Interviewer: The target is a RidA family protein from Chloroflexota, with this sequence: MMADKGRSIHVDGVQHGAPIPFGARVGNMIFSSGIMGADPVTGKVPEDLESQCVFAFANMKTMLENAGATTKNVGSVKVYMKDRSQREAVNAPWLEMFPDEDDRPARHAIEYDAFPPGILVQLEVVAVLD

The starting design is a minibinder of 85 residues: SADDDDPSEEANIRRKEKIVVIAEQARELLKEYEALGGRATPSQRFIYKSLMRIFVFWLRRILKRLPENALAQAWIARLEAALAQ

Folding the sequences together gives this model.
Amino acid sequence: MMADKGRSIHVDGVQHGAPIPFGARVGNMIFSSGIMGADPVTGKVPEDLESQCVFAFANMKTMLENAGATTKNVGSVKVYMKDRSQREAVNAPWLEMFPDEDDRPARHAIEYDAFPPGILVQLEVVAVLD
Amino acid sequence: SADDDDPSEEANIRRKEKIVVIAEQARELLKEYEALGGRATPSQRFIYKSLMRIFVFWLRRILKRLPENALAQAWIARLEAALAQ
């Protein structure tokens, strides 16, 4: 069920430092803000890229569920990475979430060097409800 | 590692050491996952299985240079069985 309080989507335990929501739903479309790899239990970002990727995808999944969607509704995932040559680390949670090669969202990896210290990866997601 | 294509015996020693480290980490991960059993939430299950895939990926890269390593082969099989459940 969609939250009754407006377009903003929140994910417990994962707070943005800026005054922005984790994502937003407008009509049948869901847009994320930058999704970072914070551990959903501790709120801390691990040092290693692989764990950040896993947590970022887990947080995306939670955002979708809080908006009344599932991962089947994902149309595109942009993966912003400090070091794009290491984009293979994204594949582990990606293949776990989207195992059927004929049923995957679009994906694009982009090198990005304006992250706060310690951040190695960030996701941006667009999803569409039926 | 920088050793992916290095054919030296020094690199093979490091590869064998890395297999042992990965195997130790995989054993701890499976122990934690099995302890959760039917109580694992969907989010926990996703996280644990994603980490299992990371271990399989790293072991397969090492096996390109050490294809006969029994410890790595055994752990890939064990992790893939857990992933299939």

Where do the two meet?

Designer: The binder's second helix lies across two helical stretches of the target, Glu50 to Thr62 and Asn91 to Met97, near Pro40 in a target loop. The target offers a nonpolar patch that includes Val54, Phe55, Ala58, Ala92 and Pro93, bordered by the charged Glu50, Lys61 and Glu96. Every structure and outcome here comes from a prediction, and none from a binding measurement.

Interviewer: Each variant is compared with the parent, the best design so far. What happens on changing binder isoleucine 47 to valine?

Designer: The isoleucine rests against target Val54, Phe55 and Ala58. Predicted affinity decreases with valine, and the binder can no longer be placed with confidence. Valine is one carbon smaller and may not reach far enough into the patch.

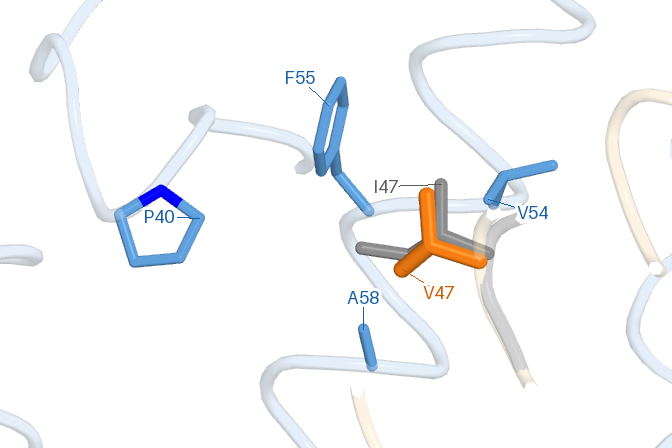
Binder isoleucine 47 to valine, with the old side chain in gray, the new one in orange, and target Pro40, Val54, Phe55 and Ala58 in blue. Only one of the repeated predictions is pictured each time, with dashes for its possible hydrogen bonds; the text goes by what most predictions agree on, which may be fewer bonds.

Interviewer: What about binder lysine 49 to asparagine?

Designer: The lysine lies against target Glu96. This variant ranks about level with the parent, so lysine stays. Asparagine keeps the contact and forms a hydrogen bond to the glutamate, apparently an even trade for the positive charge.

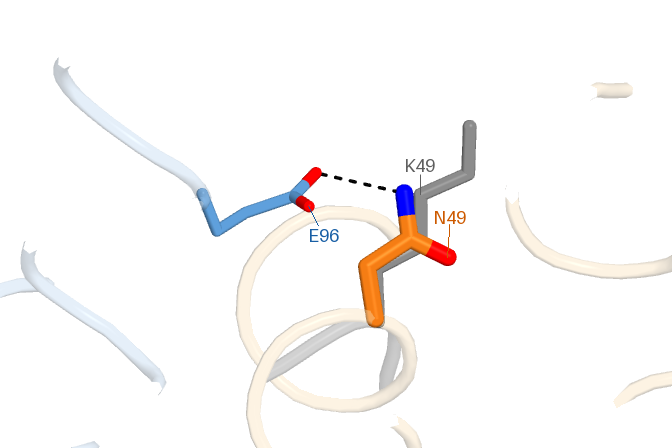
Binder lysine 49 to asparagine, beside target Glu96.

Interviewer: And binder serine 50 to threonine?

Designer: The serine sits against target Val54 and Pro93. Computed binding goes down, and no reliable arrangement of the complex emerges. The space between the two target helices may be too tight for threonine's extra methyl group.

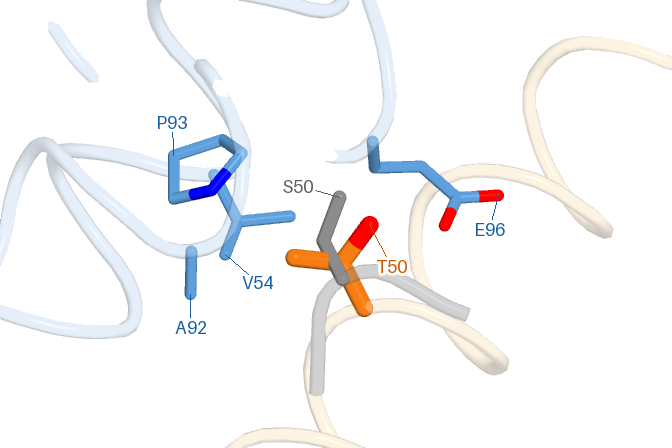
Binder serine 50 to threonine, with target Val54, Ala92, Pro93 and Glu96.

Interviewer: How does binder leucine 51 to phenylalanine fare?

Designer: The leucine touches only target Val54. Predicted affinity increases greatly, and this variant becomes the parent. Phenylalanine keeps that contact and also reaches target Ser51 and Phe55. Its broad ring probably buries nonpolar surface that leucine leaves exposed, including part of the target's own aromatic ring.

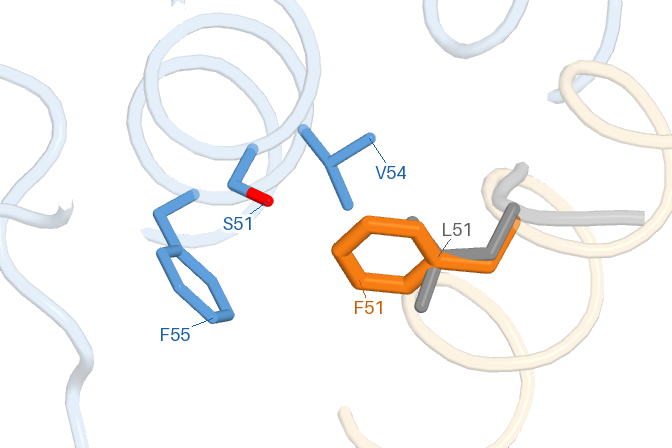
Binder leucine 51 to phenylalanine, with target Ser51, Val54 and Phe55.

Interviewer: From there, what does binder phenylalanine 51 to glutamine do?

Designer: It removes the ring that spans target Ser51, Val54 and Phe55. The variant comes out far behind in the prediction, with the binder's placement uncertain. A flexible, polar amide is likely a poor partner for this largely nonpolar surface.

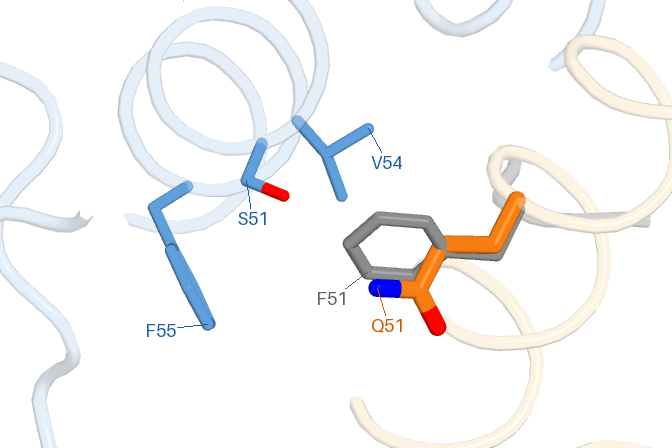
Binder phenylalanine 51 to glutamine, with target Ser51, Val54 and Phe55.

Interviewer: Suppose the substitution is binder isoleucine 54 to lysine.

Designer: The isoleucine contacts target Glu50 and Ala92, one on each helix. The lysine variant ranks lower. It still meets the glutamate, though without a salt bridge, and loses the alanine. A compact nonpolar group seems more useful here than an opposite charge.

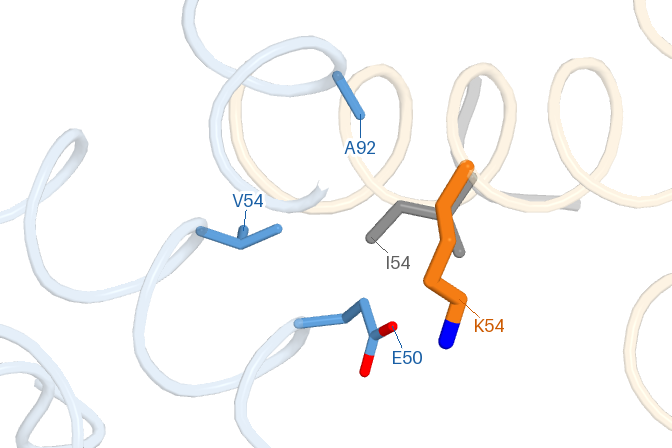
Binder isoleucine 54 to lysine, among target Glu50, Val54 and Ala92.

Interviewer: What comes of binder serine 43 to leucine?

Designer: The serine only grazes target Ala58, Lys61 and Thr62. With leucine, computed binding goes down. The new side chain settles against target Ala58 and Lys61, while binder Ile47 loses touch with target Phe55. The helix may shift, but this exchange of contacts does not clearly explain the result.

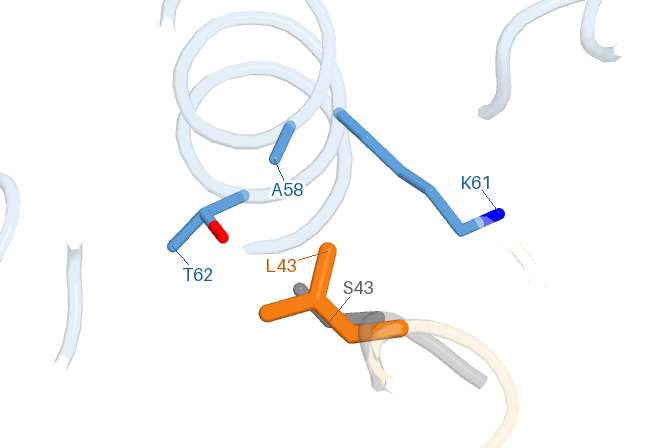
Binder serine 43 to leucine, with target Ala58, Lys61 and Thr62.

Interviewer: And binder phenylalanine 51 to serine?

Designer: Again the starting point is the ring on target Ser51, Val54 and Phe55. Predicted affinity decreases sharply, and the modelled complex is too uncertain to read contacts from. Serine is small and polar, so it presumably leaves the patch uncovered.

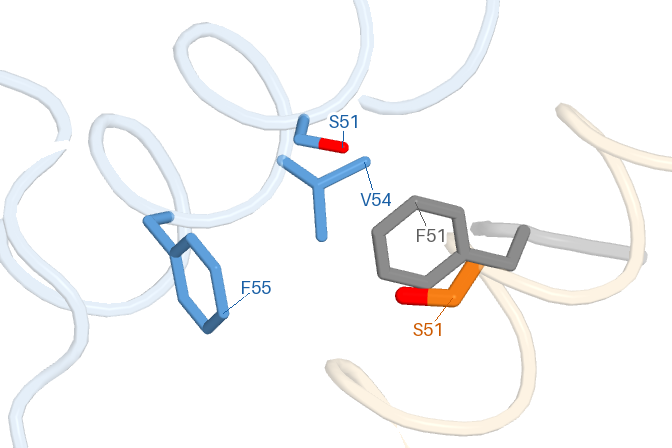
Binder phenylalanine 51 to serine, facing target Ser51, Val54 and Phe55.

Interviewer: What about two binder substitutions together, serine 50 to glutamine and isoleucine 54 to serine?

Designer: In the parent, the serine meets target Val54 and Pro93, and the isoleucine meets target Glu50 and Ala92. The pair ranks far lower. Both new residues merely brush the target, the glutamine at Val54 and Glu96, the serine at Val54 and Ala92. Binder Phe46 also loses target Phe57, Pro93 and Glu96.

Elsewhere, binder Ile47 reaches target Pro40, binder Trp58 reaches target Ala89, and binder Arg61 forms a salt bridge with target Glu88. This suggests a displaced helix whose new outer contacts cannot make up for a loosened center, though neither substitution can be blamed alone.

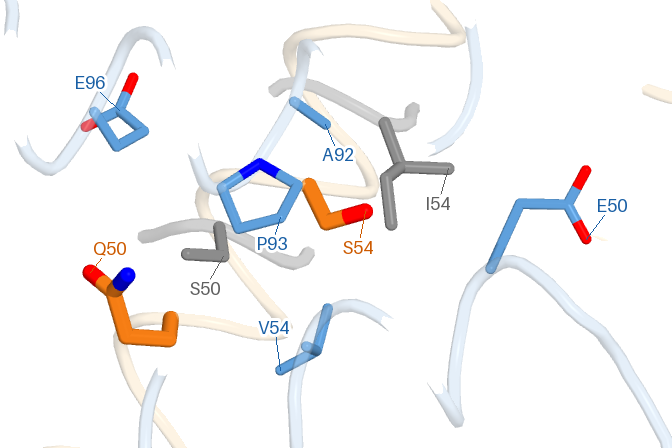
Binder serine 50 to glutamine and isoleucine 54 to serine, with target Glu50, Val54, Ala92, Pro93 and Glu96.

Interviewer: How about binder proline 42 to serine with arginine 53 to aspartate?

Designer: The proline skims target Lys61. The arginine lies along target Ala92, Leu95 and Glu96, forming a salt bridge with the glutamate. This variant comes out behind in the prediction. Binder Ser42 and Ser43 gain hydrogen bonds to target Lys61 and Thr62 respectively, and binder Ile47 picks up target Pro40. However, the aspartate puts a negative charge near target Glu96. Repulsion is a plausible cause, although the pair does not isolate it.

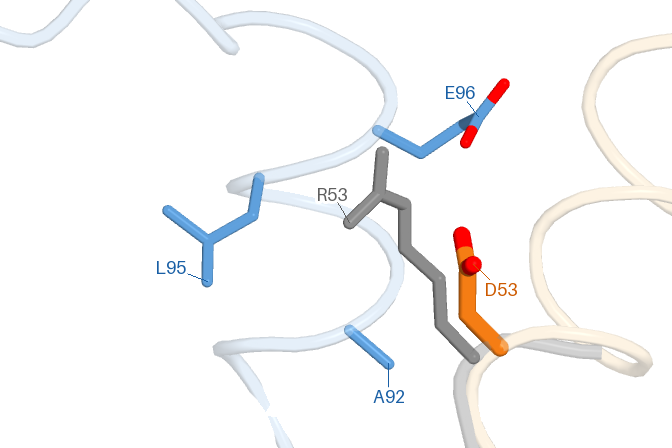
Binder arginine 53 to aspartate, with target Ala92, Leu95 and Glu96.

Interviewer: What does binder isoleucine 54 to valine do?

Designer: The isoleucine spans target Glu50 and Ala92. Computed binding goes up, so valine joins Phe51 in the new parent. It keeps both contacts, while binder Ile47 gains target Pro40 and binder Trp58 forms a hydrogen bond to target Glu50. A smaller side chain that remains nonpolar may let the helix seat more comfortably.

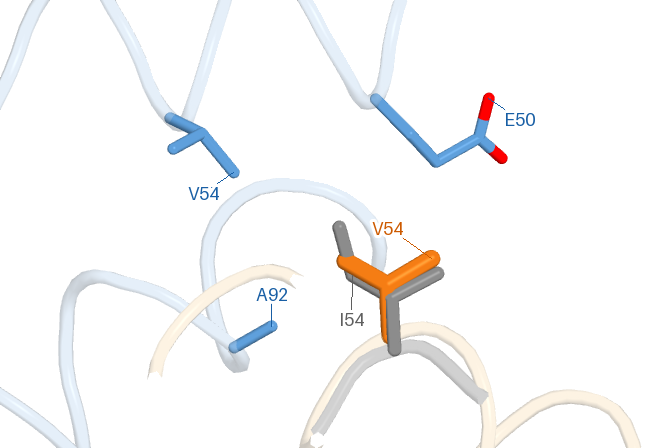
Binder isoleucine 54 to valine, among target Glu50, Val54 and Ala92.

Interviewer: And binder lysine 49 to arginine together with phenylalanine 51 to methionine?

Designer: The lysine touches target Glu96, and the ring covers target Ser51, Val54 and Phe55. Predicted affinity decreases. Arginine adds a salt bridge to the glutamate, but methionine retains only target Val54. The lost ring coverage probably outweighs the new charge pair, an inference that fits the other variants at binder position 51.

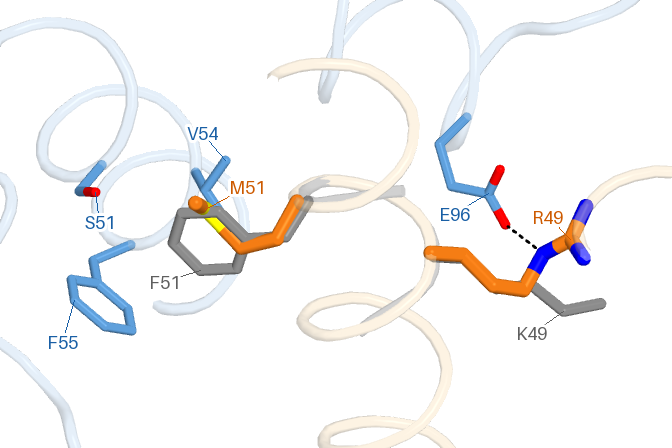
Binder phenylalanine 51 to methionine and lysine 49 to arginine, with target Ser51, Val54, Phe55 and Glu96.

Interviewer: What happens with binder arginine 53 to leucine?

Designer: The arginine contacts target Ala92 and Leu95 and pairs with the charge of target Glu96. Computed binding is essentially unchanged, and the parent keeps arginine. Leucine still touches target Ala92 and Glu96, which suggests that the salt bridge is dispensable if some packing remains.

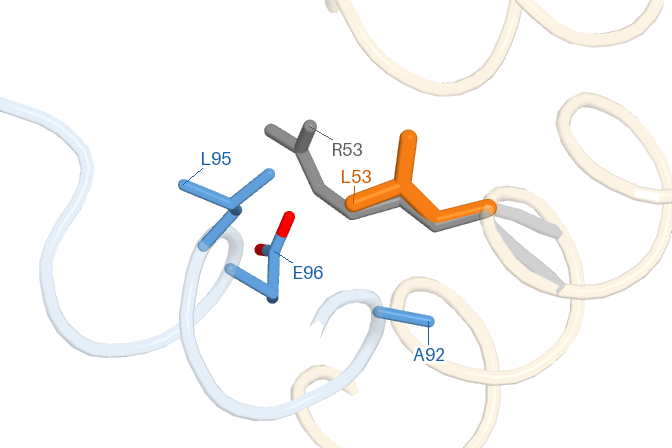
Binder arginine 53 to leucine, with target Ala92, Leu95 and Glu96.

Interviewer: How does binder phenylalanine 57 to asparagine compare?

Designer: This ring rests on target Asn91 and Ala92. The variant comes out about even in the prediction and is not carried forward. Asparagine makes only glancing contact with target Ala92, and binder Ile47 loses target Pro40. Those contacts appear to contribute little.

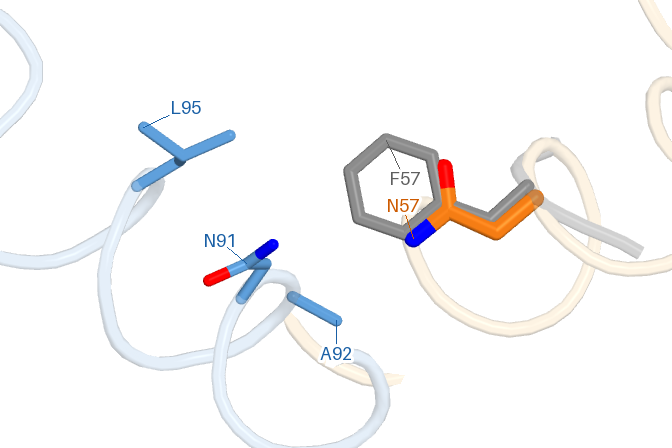
Binder phenylalanine 57 to asparagine, with target Asn91, Ala92 and Leu95.

Interviewer: What about binder lysine 49 to arginine with phenylalanine 57 to leucine?

Designer: The lysine sits by target Glu96, and the ring by target Asn91 and Ala92. Predicted affinity holds about steady, so the parent stands. Leucine preserves the ring's contacts, and arginine again forms a salt bridge with the glutamate. Unless their effects cancel, neither substitution matters much.

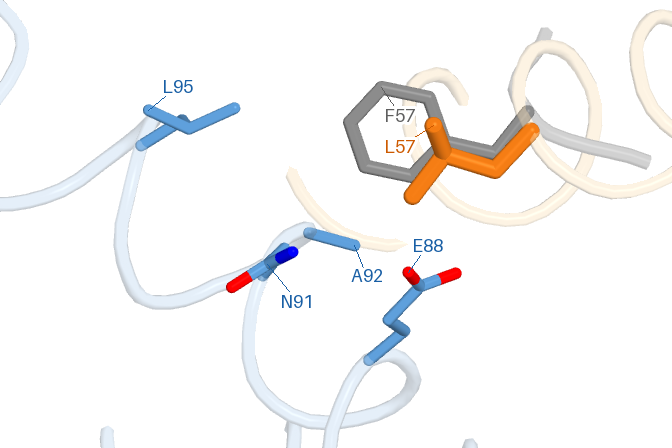
Binder phenylalanine 57 to leucine, with target Glu88, Asn91, Ala92 and Leu95.

Interviewer: And binder proline 42 to threonine?

Designer: The proline has only faint contact with target Lys61. The variant ranks about the same, and proline stays. Threonine makes a hydrogen bond to that lysine, but at the rim of an interface such a bond may simply replace one with water.

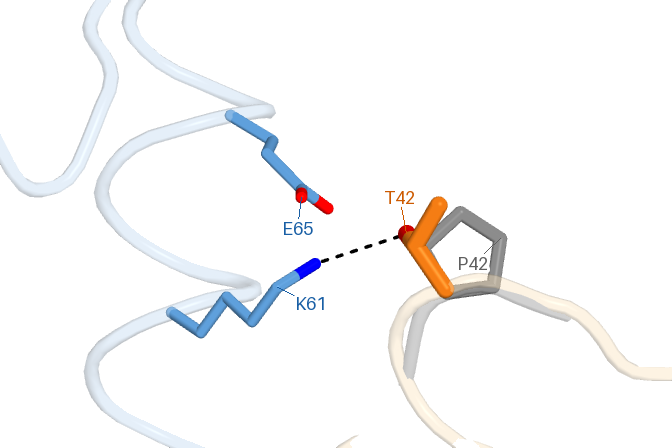
Binder proline 42 to threonine, near target Lys61 and Glu65.

Interviewer: What comes of binder serine 43 to leucine combined with tryptophan 58 to lysine?

Designer: In this parent the serine just grazes target Thr62, while the tryptophan lies against target Glu50 and donates a hydrogen bond to it. The pair comes out ahead in the prediction, and both substitutions enter the parent. Leucine meets target Ala58 and Lys61. Lysine stays against target Glu50, where its charge may be favorable, though no salt bridge appears. Meanwhile, binder Ile47 loses target Pro40, Val54 and Phe55, so the contacts alone do not explain the gain.

Since the same leucine ranks lower on an earlier parent, the difference could lie in the lysine, in the combination, or in having valine at binder position 54.

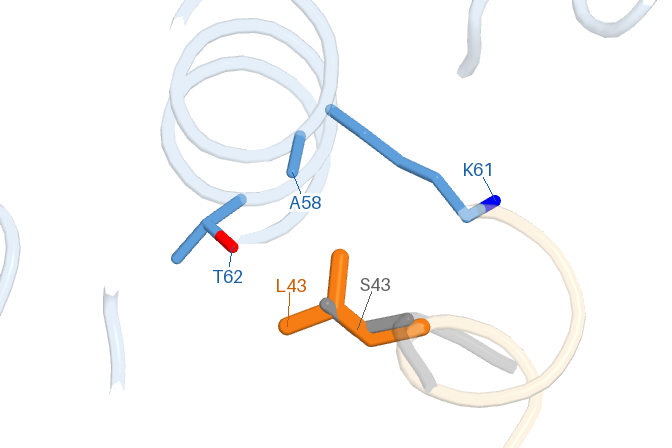
Binder serine 43 to leucine, beside target Ala58, Lys61 and Thr62.

Interviewer: How does binder phenylalanine 57 to serine fare?

Designer: The ring now touches target Asn91, Ala92 and Leu95. Computed binding stays about where it is, and phenylalanine is retained. Serine has no consistent contact with the target, again suggesting that this position carries little of the interface.

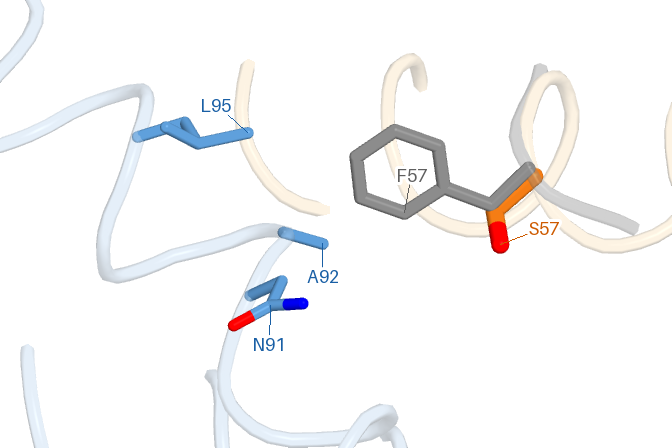
Binder phenylalanine 57 to serine, with target Asn91, Ala92 and Leu95.

Interviewer: Which design ranks highest overall?

Designer: The binder that combines serine 43 to leucine, leucine 51 to phenylalanine, isoleucine 54 to valine and tryptophan 58 to lysine. It ranks far higher than the start, and its interface is predicted with confidence.

Its sequence is: SADDDDPSEEANIRRKEKIVVIAEQARELLKEYEALGGRATPLQRFIYKSFMRVFVFKLRRILKRLPENALAQAWIARLEAALAQ

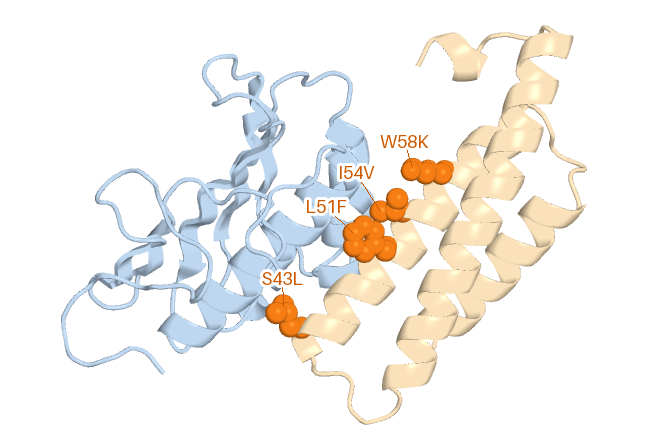
The whole final complex, with the target in pale blue, the binder in pale orange, and the side chains that differ from the start as orange spheres.

Interviewer: So what does this target want from a binder?

Designer: The predictions favor a helix that fits closely over the nonpolar patch. The clearest preference is for phenylalanine at binder position 51, covering target Ser51, Val54 and Phe55. Around it on the binder, they favor a small serine at 50, a compact nonpolar valine at 54, and isoleucine over valine at 47. Binder Phe46 contacts both target helices and looks central, although no variant replaces it. Binder Leu43 and Lys58 are supported only as a pair.

Binder positions 42, 49, 53 and 57 are more tolerant, and extra hydrogen bonds or salt bridges from 42 and 49 bring no evident predicted gain. The predictions argue against small or polar replacements for the ring at binder position 51, added bulk at 50, polar or charged side chains at 54, and probably a negative charge at 53, facing target Glu96.